The target is L-malyl-CoA/beta-methylmalyl-CoA lyase (citE1) from Haloarcula marismortui.

Target sequence: MTRLCRTFQTAPAAIPNDNSAKFLVSGLTSKGFQAPDWLVPDIEDGTAPSMKDEAVDNIIEHIPDHADDFAGDILPRVEWAYDDANARERGIEQVTRLAEAVGEELDGFVFPKVGRLDDVRDAAGVIADAERDAGLPEGTLEMAIILETAPGRSDLREICQYATDSRLSGLVFGPVDYTAELGGRTLDGERPRWDGLLEALSNETSAADIVAIGGPFDQLFHERAGVTYYNAEGYADQVAYEATIGIDGSWSLHPKQTEQANRIHMPTVEEMERDLHKIESFNEAKREGTGAVVVDGQMVDEATYKNFANTVKTVRAIDETHPAQTEAYYDDDLLARARDVELIFG

Starting nanobody, numbered sequentially along its chain: QVQLQESGGGLVQPGGSLRLSCAASGFTFSQWEMSWVRQAPGEGREWVSYISESGGSTYYADSVKGRFTIARDNVKNTLYLLMDSLKSDDTAVYYCARGLTVYTVGTRWQGMDVWGQGTQVTVSS

Every structure described here is a computed prediction, as is every gain, loss or tie; none is measured.

## Trial 1: T104W

With T104W in CDR3, the binder ranks lower than the starting design. T104 rests against target L253, whereas the tryptophan variant cannot be placed reliably on the target. The large indole may fit poorly here, and threonine stays.

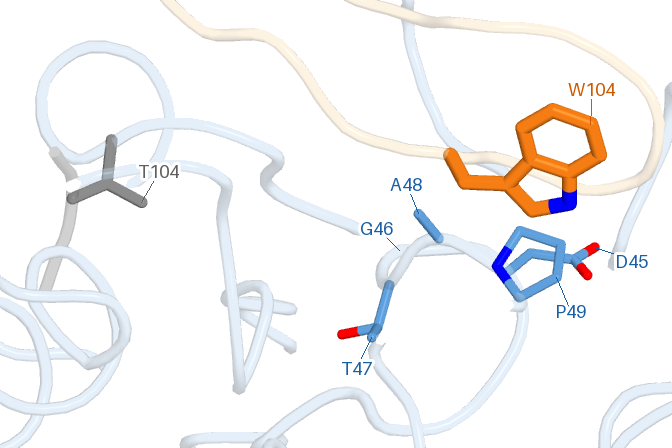
T104W near target D45, G46 and A48, with the binders superimposed, the old side chain gray, the new one orange and target residues blue. These views use one predicted model apiece and draw its polar contacts as dashes; the text follows the consensus of the predictions, so the two can differ.

## Trial 2: R98Y

The CDR3 replacement R98Y ranks about level with the starting design and is not kept. R98 has no consistent partner on the target, which may explain the tie, although the variant's binding geometry is uncertain.

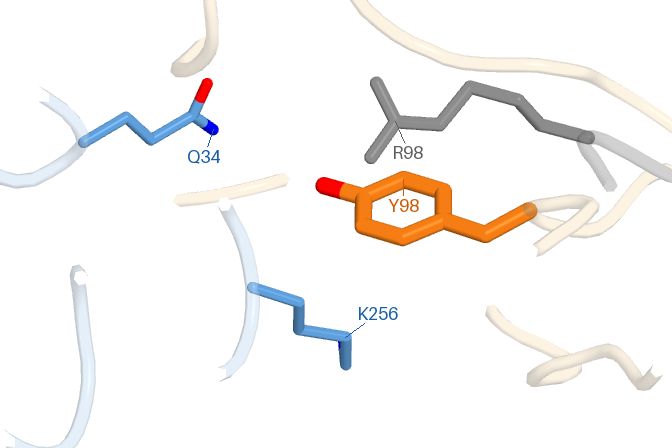
R98Y beside target Q34 and K256.

## Trial 3: T104Y

T104Y ranks higher and becomes the best design so far. Tyrosine keeps the contact with target L253 and extends to P216 and D218, although binder V105 loses its backbone hydrogen bond with target D45. A single ring plausibly spans these loop residues better than short threonine, without the bulk of tryptophan.

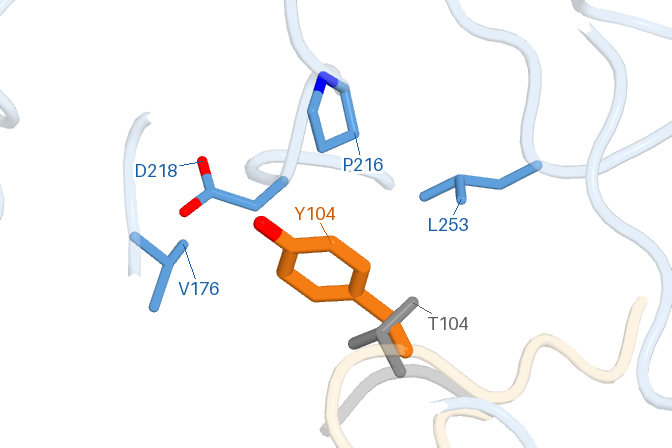
T104Y among target V176, P216, D218 and L253.

## Trial 4: Q31K

Q31K, in CDR1, ranks far lower than the best design so far. Q31 only grazes target K22, and the lysine variant has no dependable placement. Repulsion between the lysines is a possible cause, but so light a contact hardly explains the size of the drop.

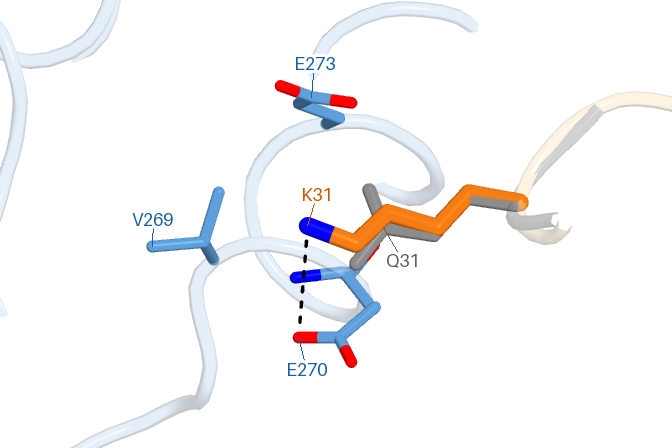
Q31K with the binders superimposed, showing target V269, E270 and E273.

## Trial 5: Q31T/L100Y

Combining Q31T with L100Y in CDR3 gives a design that ranks far lower. Binder L100 nestles against target F221, Y230 and H254, while Q31 lies at the edge of the interface. The new complex is too uncertain to interpret, and either replacement could be responsible.

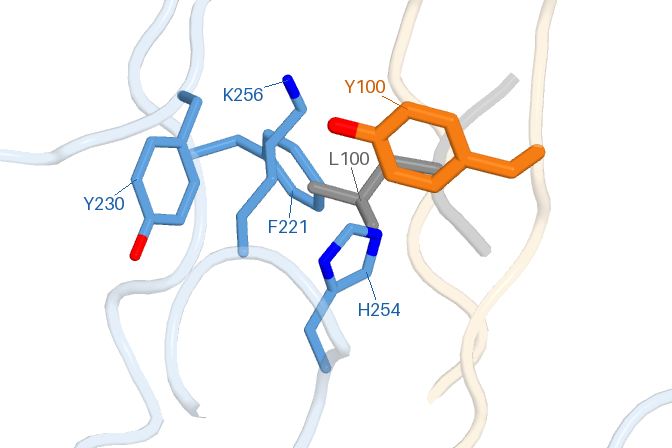
L100Y with target F221, Y230, H254 and K256.

## Trial 6: L100F/W109R

The CDR3 pair L100F/W109R ranks far higher, and both replacements are carried forward alongside Y104. F100 retains leucine's contacts with target F221, Y230 and H254 and adds K256. R109 lies against target L220 and F221, as tryptophan does.

Phenylalanine may fill the aromatic patch more fully, while arginine's long stem can preserve nonpolar contact beneath a charged tip. Neither is tested alone, so the gain belongs to the pair.

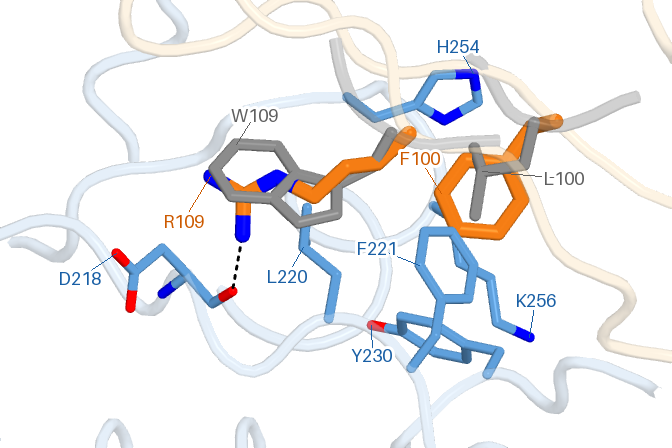
L100F/W109R with target L220, F221, Y230, H254 and K256.

## Trial 7: Y103K

With Y103K in CDR3, the design ranks far lower. Y103 covers a hydrophobic patch formed by target I15, P16 and F23, and no convincing complex emerges with lysine. A flexible, charged side chain is probably a poor substitute for a flat ring on this surface.

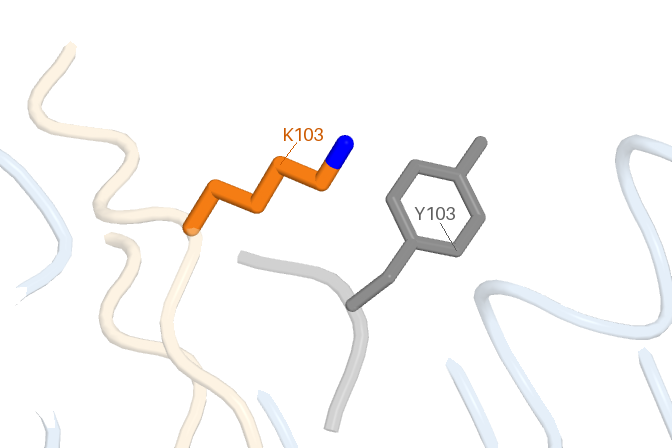
Y103K, with the earlier binder superimposed on the variant.

## Trial 8: R109W/G111N

R109W/G111N, both in CDR3, ranks far lower. In the best design so far, R109 contacts target L220 and F221, and G111 skims F221 and T228. The variant's position on the target is unresolved. Asparagine might crowd a place suited to glycine, but its effect cannot be separated from the return to tryptophan.

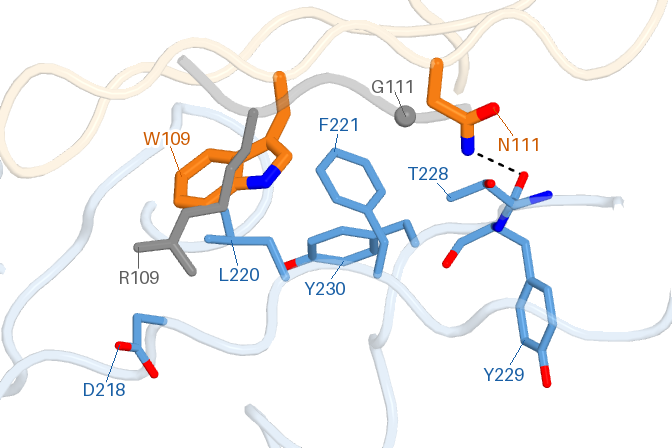
R109W/G111N near target L220, F221, T228 and Y230.

## Trial 9: W32Y

The CDR1 replacement W32Y ranks lower. Tryptophan presses against target H254 and K256, whereas tyrosine only brushes Q34 and H254, suggesting that the larger ring system gives useful reach. Binder F100, V102 and R109 also lose contacts, and new ones made by Y103, G106 and M112 apparently do not compensate.

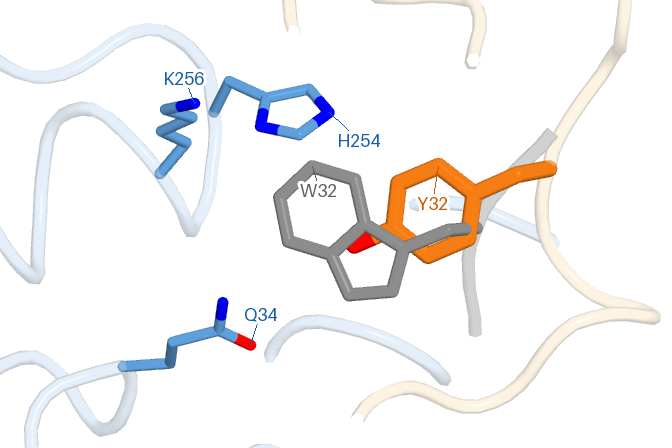
W32Y beside target Q34, H254 and K256.

## Trial 10: E53K/R109W

Pairing E53K in CDR2 with R109W yields a variant that ranks far lower. Binder E53 forms a salt bridge with target K22, so lysine would exchange attraction for repulsion. That explanation remains tentative, because the variant has no trustworthy placement and also changes the residue facing target L220 and F221.

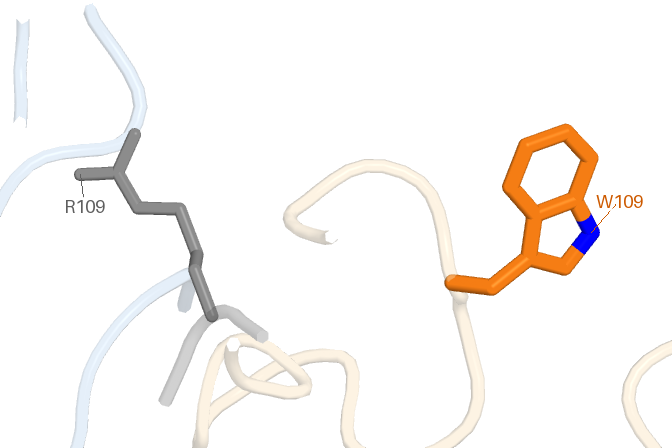
R109W, with the earlier binder overlaid on the variant.

## Trial 11: D113E

D113E, in CDR3, ranks far lower. Aspartate sits against target Y230 and K256 and forms a salt bridge with the lysine. Glutamate makes only glancing contact with them, and the bridge disappears. Binder W32 also loses target H254, and binder V102 loses target L220, despite some gains elsewhere. Since the charge is unchanged, the extra methylene probably puts the carboxylate out of position.

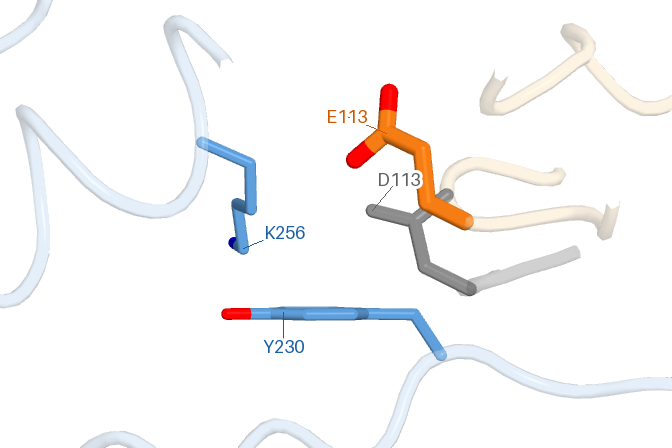
D113E with target Y230 and K256.

## Trial 12: R108Y

With R108Y in CDR3, the binder ranks higher and becomes the best design so far. Arginine has no persistent target contact, but tyrosine lies against target P16 and hydrogen-bonds to its backbone. Aromatic rings often pair well with proline, and the hydroxyl may help fix the ring in place. Binder Q31 also gains a hydrogen bond to target T29, and binder Y103 reaches target P12.

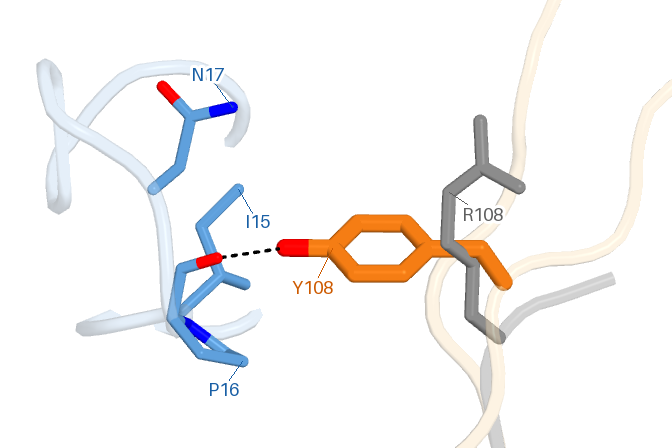
R108Y beside target I15, P16 and N17.

## Trial 13: Y108L

Y108L ranks lower, so tyrosine stays. Leucine keeps neither the packing nor the hydrogen bond at target P16, and binder R109 loses a hydrogen bond to the backbone of target D218. Taken with the arginine result, this suggests that neither length nor hydrophobicity alone can replace a ring bearing a hydroxyl.

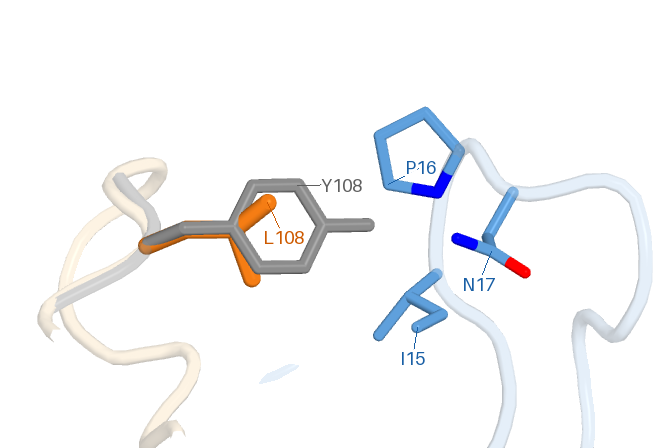
Y108L beside target I15, P16 and N17.

## Trial 14: W32P/M112Y

W32P/M112Y, spanning CDR1 and CDR3, ranks far lower. Proline gives up tryptophan's contacts with target H254 and K256. Y112 preserves methionine's backbone hydrogen bonds with target T228 and Y230 and adds contact with V227. Elsewhere, binder E33 gains a salt bridge to target K22, while binder Q31 and R109 lose hydrogen bonds. Removing W32 is a plausible cause, given W32Y, but this trial does not isolate it.

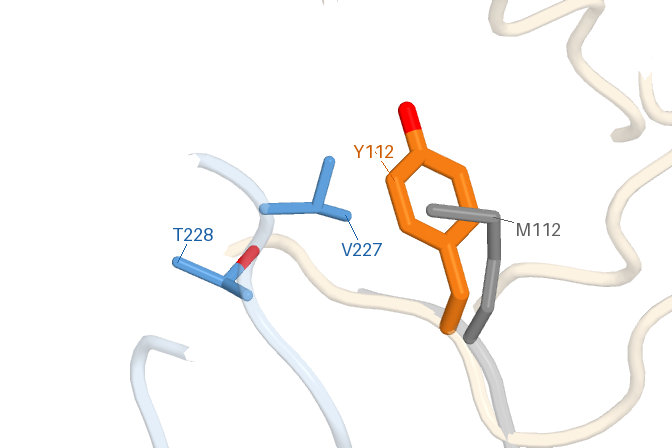
M112Y next to target V227 and T228.

## The resulting design

The best design overall comes from trial 12. It carries L100F/T104Y/R108Y/W109R, ranks far higher than the start and has a confidently predicted interface.

Final sequence: QVQLQESGGGLVQPGGSLRLSCAASGFTFSQWEMSWVRQAPGEGREWVSYISESGGSTYYADSVKGRFTIARDNVKNTLYLLMDSLKSDDTAVYYCARGFTVYYVGTYRQGMDVWGQGTQVTVSS

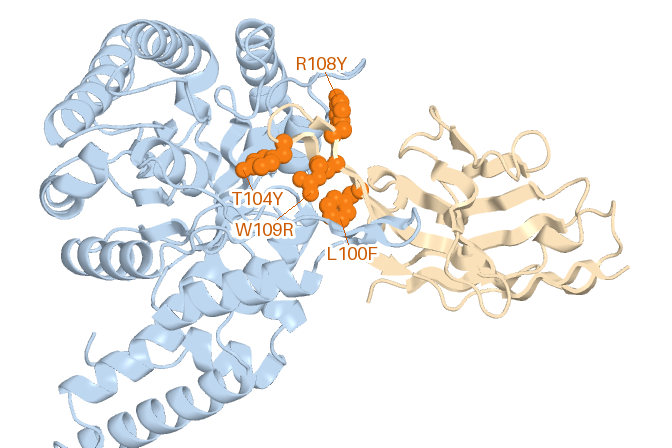
The whole complex, with the target pale blue, the binder pale orange and the side chains that differ from the start as orange spheres.

## What the target wants

The predictions favor an aromatic-rich CDR3 spread across the target's loops. Binder Y103 covers target P12, I15, P16 and F23, with binder Y108 alongside at P16. Binder Y104 meets target D218 and L253. Binder F100 fits against target F221, Y230, H254 and K256, and is favored together with arginine at binder position 109. Outside CDR3, binder W32 covers target H254 and K256, and framework W115 rests on target V227 and Y229.

The favored polar contacts are a short acid at binder position 113 for target K256, an acid at 53 for target K22, and glutamine at 31 for target T29. The backbone of binder M112 pairs with target T228 and Y230.

In the binder, the predictions argue against lysine at 31 or 103, tyrosine at 32, tryptophan at 104, leucine at 108 and glutamate at 113. Q31T/L100Y, R109W/G111N, E53K/R109W and W32P/M112Y are also disfavored, though only as pairs.